# A nanobody against a GIY-YIG domain-containing protein

This site on a bacterial GIY-YIG domain-containing protein mixes aromatic and aliphatic side chains with charges and polar backbone, spread over strands, loops and a helix. A binder has to cover the greasy parts without leaving buried polar groups unpartnered.

The target sequence: MNEAILYILYSPLHKAIKIGISDISGRRFASHRTKGWILIKYWHFFERDKARQVESIVLNTLRQRHGHFLDKADMPQNGYTETFDASKITRRALIRMVNKAIKES

The starting nanobody: QVQLVETGGGLVQAGGSLRLSCAASGNTSGIFRMGWYRQAPGKQRELVAAILSGGSTKYADSVQGRFTISRDNAKNAVYLQMNSLTPEDTAVYFCNAARISYNVGIHIDIYWGQGTQVTVSS

Co-folded model of the target and the binder:
């Protein structure tokens, strides 16, 4: 019953990528489209704990390799601890990173 | 909005088989999961089987090996082949779909069919 979605969003305005998790019953997944965020890809998990494990692997890799976060002050919407500089990673590379983490979890 | 129509329920003897069908219509783009839940009188609704748009499946332990979920992407339909039925499989079976939508923000919407009765006699 704890199904979850792991998602990747992109902001052209902030040149940033956001990764996050939403419960499948979470109706406030995000109003990000109205704030310029674009959904790049999502993955469904039957188990939220696996989604969190995958997210953790990807976030650790992103923090080690690309290092850039937008602080809360630079992004007035939620999700500021999971954002990264989009100029330093391609969409395809991030998708491959998530898919690899799914296989390793 | 998505409408789900179930067919294929009915009465069957123990050991028998049934095939349930569920067709999705309406605004079906963005459906990423379809599946079957069941509810027996006095019990909670439980997952029976689910299939993702990429083909991955999940089954309840009690039906593993006896039930098979499949999908036809062109028809937006999902099927449940139920073999080796026992009286414990008697329940109302509900089709379910999860859809991601973009109308105002990004949302996950859950849709349910009206249910179809499956009765397995001894």

All structures and binding outcomes here are computed, not measured at the bench. Numbering is sequential along each chain, with no antibody scheme, and residues are the binder's unless marked as the target's. The starting nanobody is the first running best.

1. The predicted grip of the N103→W, I106→V, H107→F variant loosens. Of these CDR3 residues, only I106 starts out well packed, against target L9 and F29. Valine may fall short of them, but the variant has no reliable pose in which to separate that from the two added rings.

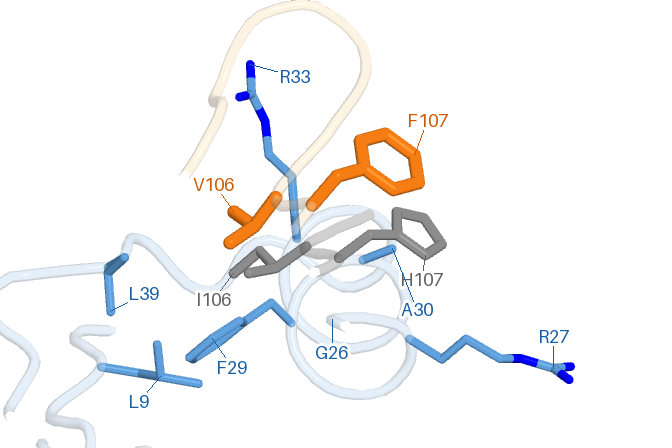
I106→V and H107→F near target L9 and F29, with old side chains gray, new ones orange and target residues blue. The close-ups each come from a single predicted structure, whose polar contacts are dashed; the text goes by what most predictions agree on, which may be fewer bonds.

2. Think of I100→F, Y102→G and I108→L as a predicted downgrade to binding. The two isoleucines share target F29, and Y102 rests on target L39. Reshaping all three plausibly spoils the hydrophobic fit, though the new contacts are uncertain.

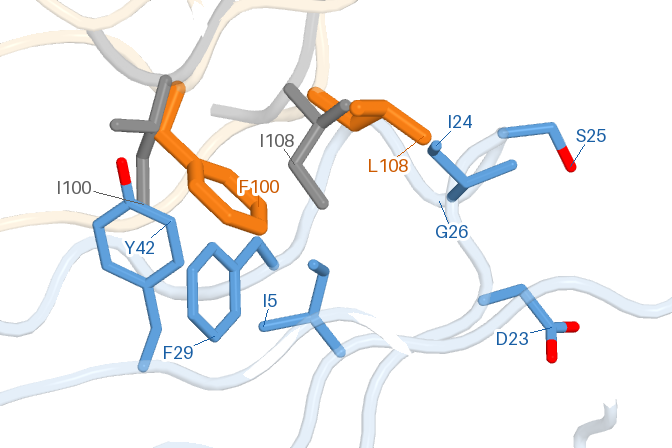
I108→L and I100→F, laid onto the earlier pose, near target I24, F29 and Y42.

3. The computed verdict on R33→Y with I108→L is reduced binding. Tyrosine cannot keep the salt bridge from R33 in CDR1 to target E3, and leucine moves the branch point of a side chain lying against target I24 and F29. Either could matter, and no dependable pose decides between them.

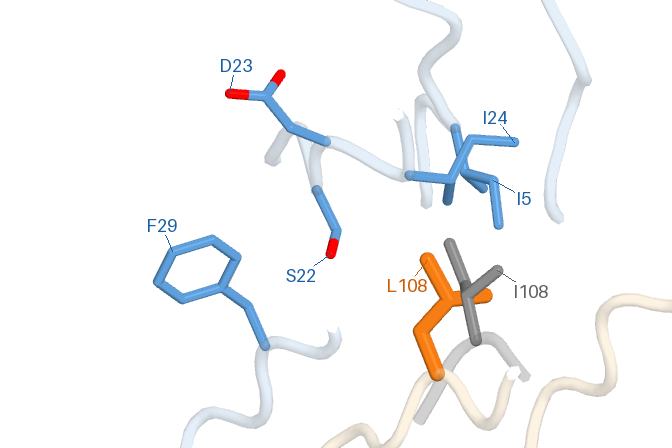
I108→L beside target I5, I24 and F29.

4. With F32→R, R33→A and Y102→F, the modelled grip loosens sharply. F32 normally nestles among target I5, I24, Y42 and H44, a largely nonpolar setting that probably suits a charge poorly. The ion pair with target E3 and the Y102 hydroxyl also go, and the binder's placement becomes unclear.

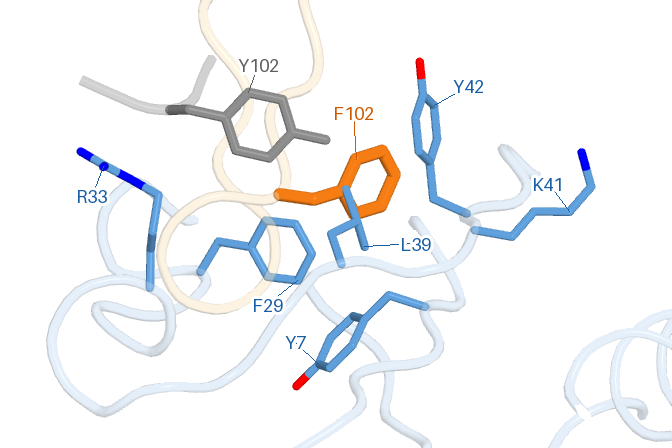
Y102→F, overlaid on the earlier pose, near target F29, L39 and Y42.

5. Think of R33→S with V104→I as a large downgrade in expected binding. Serine has neither arginine's reach nor its charge to offer target E3, while V104 in CDR3 only grazes the target's own R33. Without a trustworthy pose, the size of the loss is unexplained.

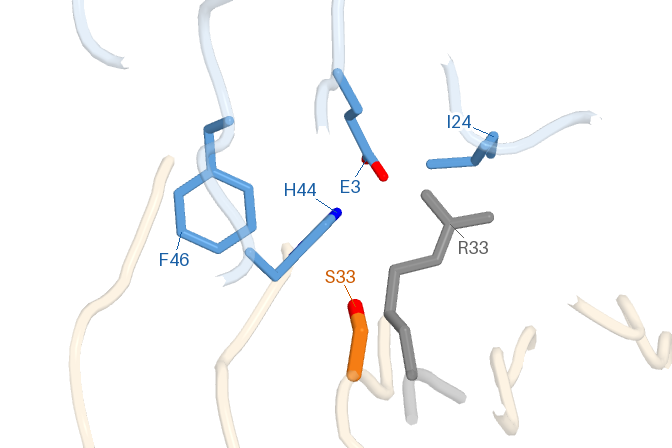
Binder R33→S with target E3, I24, H44 and F46.

6. The verdict on G30→S, K58→E and G105→I is reduced predicted binding. K58 in CDR2 lies on target F46 and pairs with target E47, so reversing its charge may bring repulsion. Both glycines only skim the target, and where their replacements sit is unresolved.

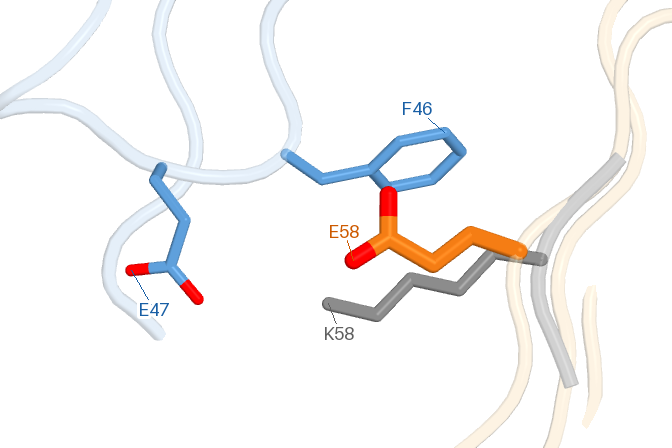
K58→E beside target F46 and E47.

7. The computed grip of the I100→E, G105→L, I108→T variant neither tightens nor loosens appreciably. The pose shifts: E100 gives up target F29 but hydrogen-bonds to target Y42 and H44, T108 has no steady partner, and L105 merely brushes the surface. Y102 picks up target F29 and R33, while F32 loses target I5 and Y42. Gains seem to offset losses, and the mutations are not kept.

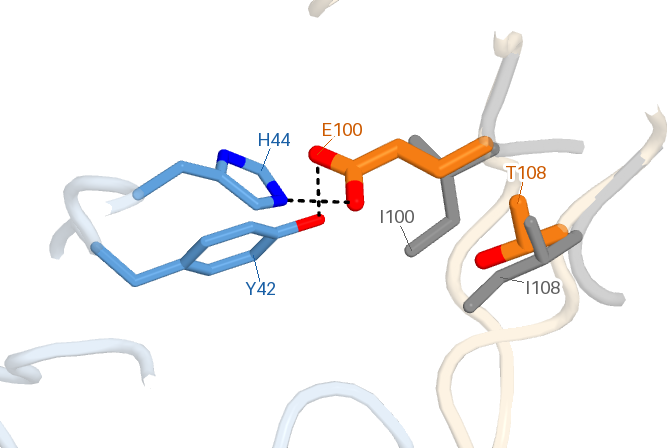
I100→E and I108→T with target Y42 and H44, the old binder laid onto the new pose.

8. Y102→E with G105→R amounts to a predicted downgrade to binding. An acid replaces the ring on target L39, and arginine replaces a glycine close to target S31 and R33. Crowding or charge repulsion is possible, but the geometry is too uncertain to say.

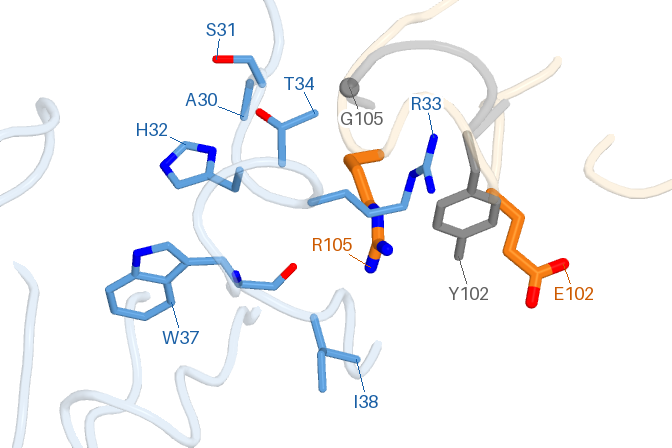
Y102→E and G105→R, placed on the earlier pose, near target S31, R33 and W37.

9. The modelled verdict on G30→L with V104→F is weaker binding. The original residues make only glancing contact, with target Y42 and target R33 respectively. The larger side chains yield no convincing pose, and the contacts do not explain the loss.

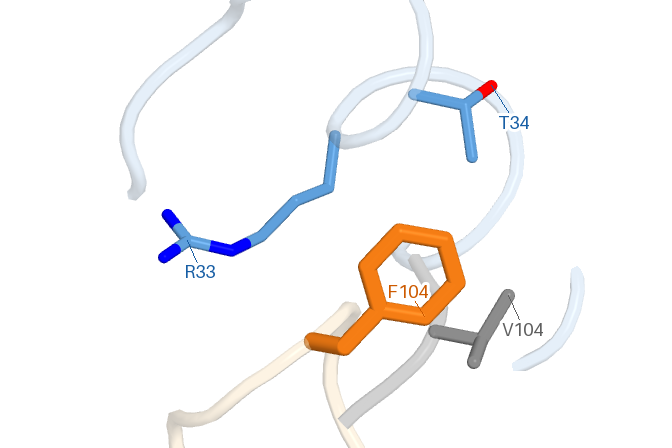
V104→F near target R33 and T34.

10. The expected grip of the A50→G, I106→S variant slackens. Glycine removes the CDR2 methyl that meets target F46, and serine puts a hydroxyl where isoleucine covers target L9 and F29. Lost nonpolar surface is a reasonable guess, with no firm pose to confirm it.

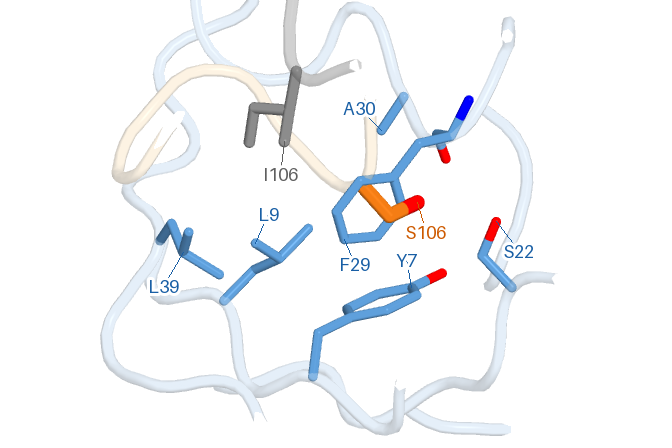
I106→S, superimposed on the earlier pose, near target L9, F29 and L39.

11. Think of R33→H, L52→F and I100→L as a severe downgrade to modelled binding. Histidine is shorter than arginine and mostly neutral, so it is a poorer partner for target E3. Phenylalanine may crowd the place L52 occupies on target H44 and F46, and leucine may fit target F29 and Y42 differently. The new arrangement is undetermined.

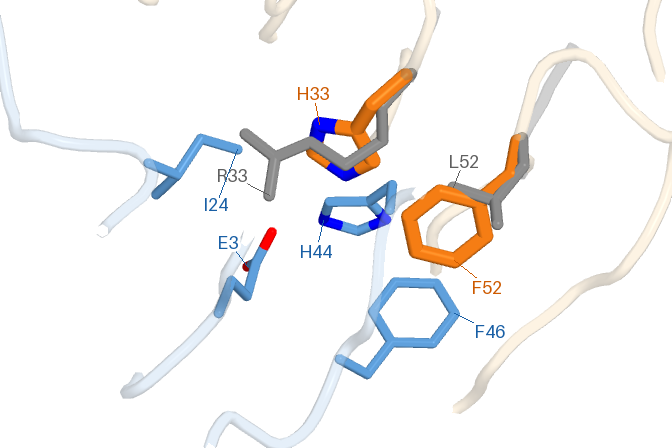
Binder R33→H and L52→F, laid onto the earlier pose, near target E3, H44 and F46.

12. The verdict on R33→I, L52→S and T57→R is essentially unchanged predicted binding. I33 drops the salt bridge but settles on target H44 and F46, which the shortened S52 now hardly reaches. R57 stays peripheral, like the threonine before it. The bridge therefore looks dispensable when other packing compensates, but the running best stays as it is.

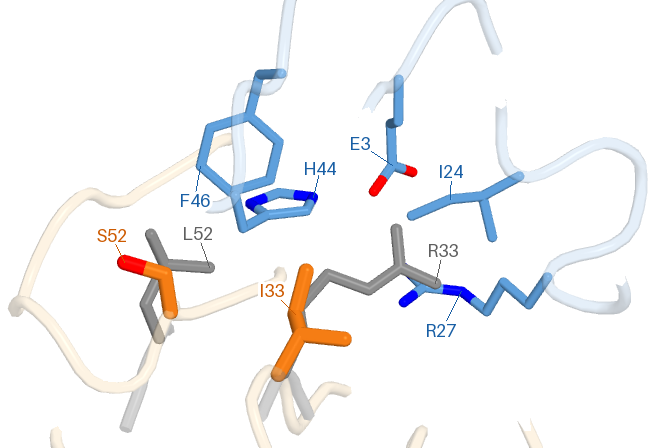
Binder R33→I and L52→S with target E3, H44 and F46.

13. With F32→W, L52→F and I108→R, the computed grip weakens. F32 and L52 already share target H44, so enlarging both may overfill that space. Arginine also brings charge to a position facing target I24 and F29. No clear pose distinguishes these possibilities.

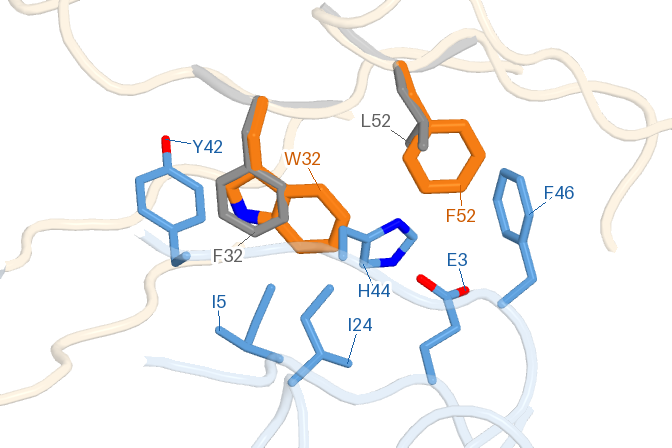
F32→W and L52→F, overlaid on the earlier pose, near target Y42, H44 and F46.

14. Read G30→T, R33→I and I100→L as a large predicted downgrade to binding. R33→I again removes the bridge to target E3, but now L52 remains, two positions near target Y42 change, and no reliable pose emerges. The contrast with variant 12 suggests that the accompanying mutations matter greatly.

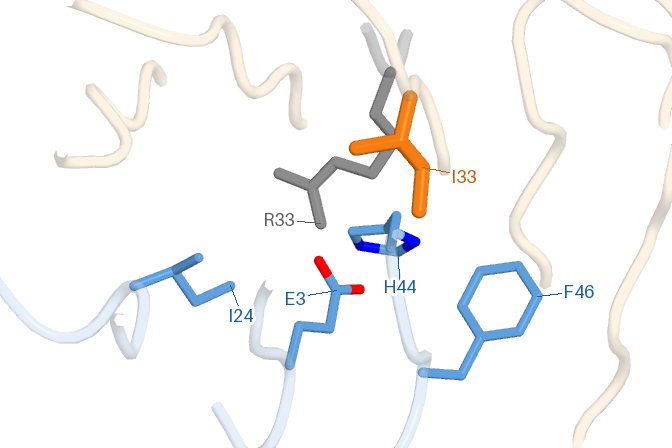
Binder R33→I near target E3, I24, H44 and F46.

15. The computed verdict on K58→D, Y102→F and G105→R is reduced binding. As in variant 6, an acid replaces the lysine facing target E47, and as in variant 8, arginine replaces the glycine near target R33. Like charges may repel at both places, although the new contacts cannot be assigned.

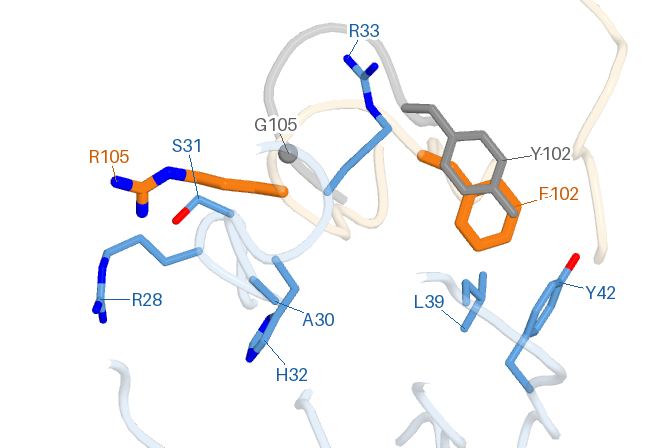
Y102→F and G105→R, placed on the earlier pose, near target S31, R33 and L39.

16. The predicted grip of the F32→Y, L52→H variant loosens. Both mutations add polar atoms to side chains that together cover target I5, I24, Y42, H44 and F46. Burying those atoms without partners could be costly, but the pose is in doubt.

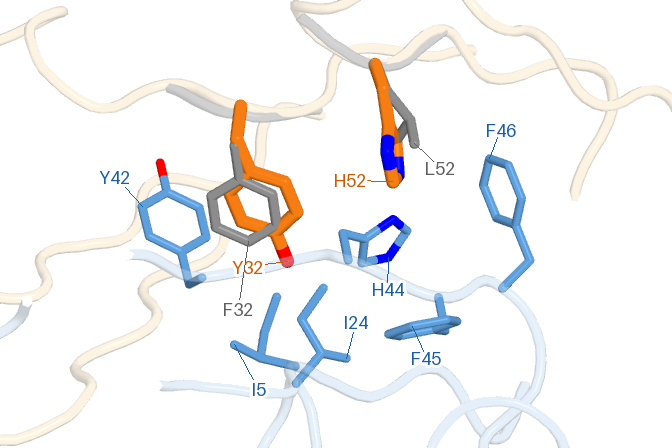
F32→Y and L52→H, laid onto the earlier pose, near target I5, Y42, H44 and F46.

17. Think of K58→Y with I106→P as a predicted upgrade to binding. Tyrosine surrenders the bridge to target E47 but keeps target F46 and reaches target M1. Proline stays on target F29, trades target L9 for L39, and may stiffen CDR3. Elsewhere R33 gains target I24 and A50 loses target F46. Neither mutation is tested alone, and both enter the new running best.

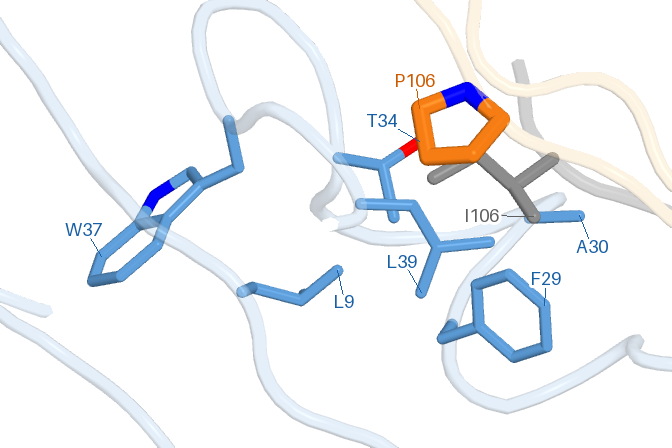
I106→P among target L9, F29 and L39.

18. The modelled verdict on Y102→R, N103→G and I110→L is improved binding. L110 lies against target I24 and S25, where isoleucine only grazes the former. R102 leaves target L39 and G103 just brushes target W37, yet V104 now meets target G36, and G105 forms a backbone-to-backbone hydrogen bond with target W37. Glycine's flexibility may help the loop settle, though its share is not isolated. All three mutations carry forward.

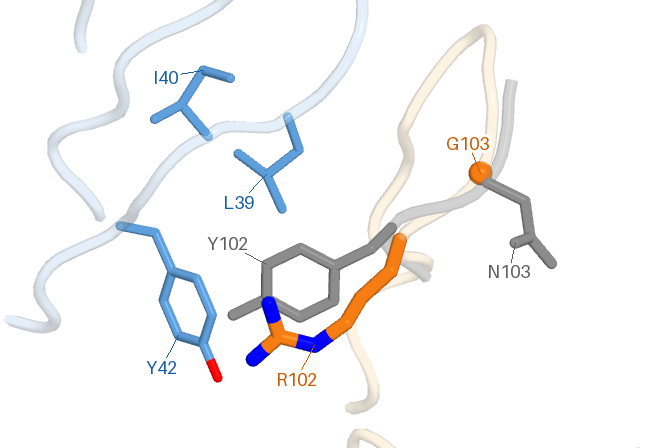
Y102→R and N103→G near target L39, I40 and Y42.

19. With S56→R, V104→E and H107→A, the predicted grip tightens. E104 loses valine's packing on target I38 but stays on target G36 and hydrogen-bonds to its backbone. A107 sits against target A30, whereas histidine only skims target F29. The G105 and P106 backbones gain hydrogen bonds to target S31 and T34 respectively, while position 56 remains marginal beside target F46. A closer fit of CDR3 to the helix is a plausible cause, and all three mutations are kept.

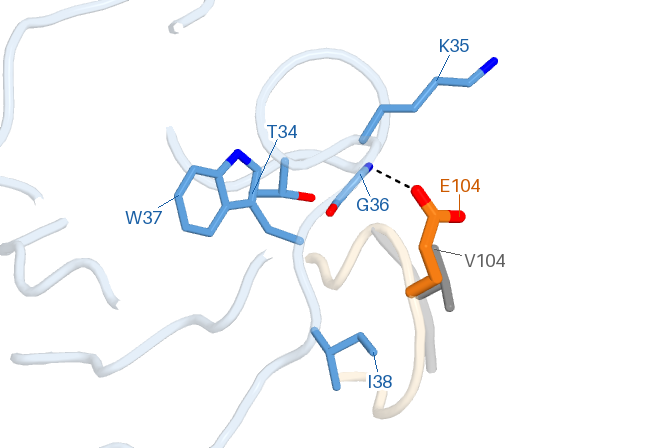
V104→E beside target G36, W37 and I38.

Variant 19 is the overall best, predicted to bind far better than the start and with a confidently modelled interface. It carries S56→R, K58→Y, Y102→R, N103→G, V104→E, I106→P, H107→A and I110→L.

Its sequence: QVQLVETGGGLVQAGGSLRLSCAASGNTSGIFRMGWYRQAPGKQRELVAAILSGGRTYYADSVQGRFTISRDNAKNAVYLQMNSLTPEDTAVYFCNAARISRGEGPAIDLYWGQGTQVTVSS

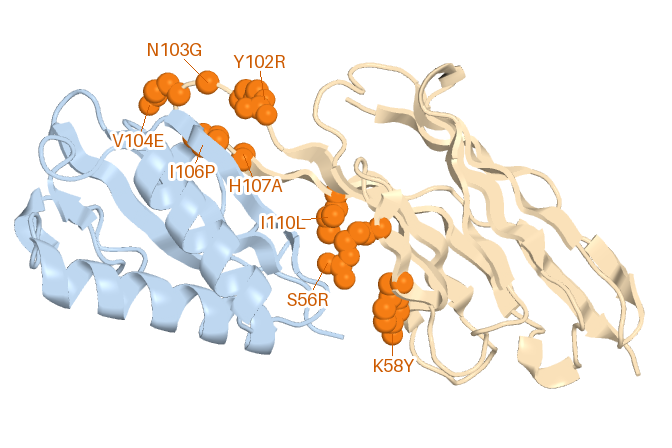
The final complex, with the target pale blue, the binder pale orange and side chains that differ from the start as orange spheres.

The predictions favor a closely fitted hydrophobic center. That means phenylalanine at 32 among target I5, I24, Y42 and H44, isoleucines at 100 and 108 around target F29, and leucine at 110 on target I24 and S25. Alongside, A50, L52 and an aromatic Y58 cover target F46, Y58 and framework L47 meet target M1, and R33 pairs with target E3. In CDR3 they favor a hydrogen-bonding side chain at 104, then compact glycine, proline and alanine at 105 to 107, with the backbone bonding to target S31, T34 and W37.

They disfavor variants with extra bulk or polarity at 32, rings at 52, acids at 58 or serine at 106. Replacing R33, I100, G105 or I108 at best breaks even. Every variant combines mutations, so each single-position preference remains an inference.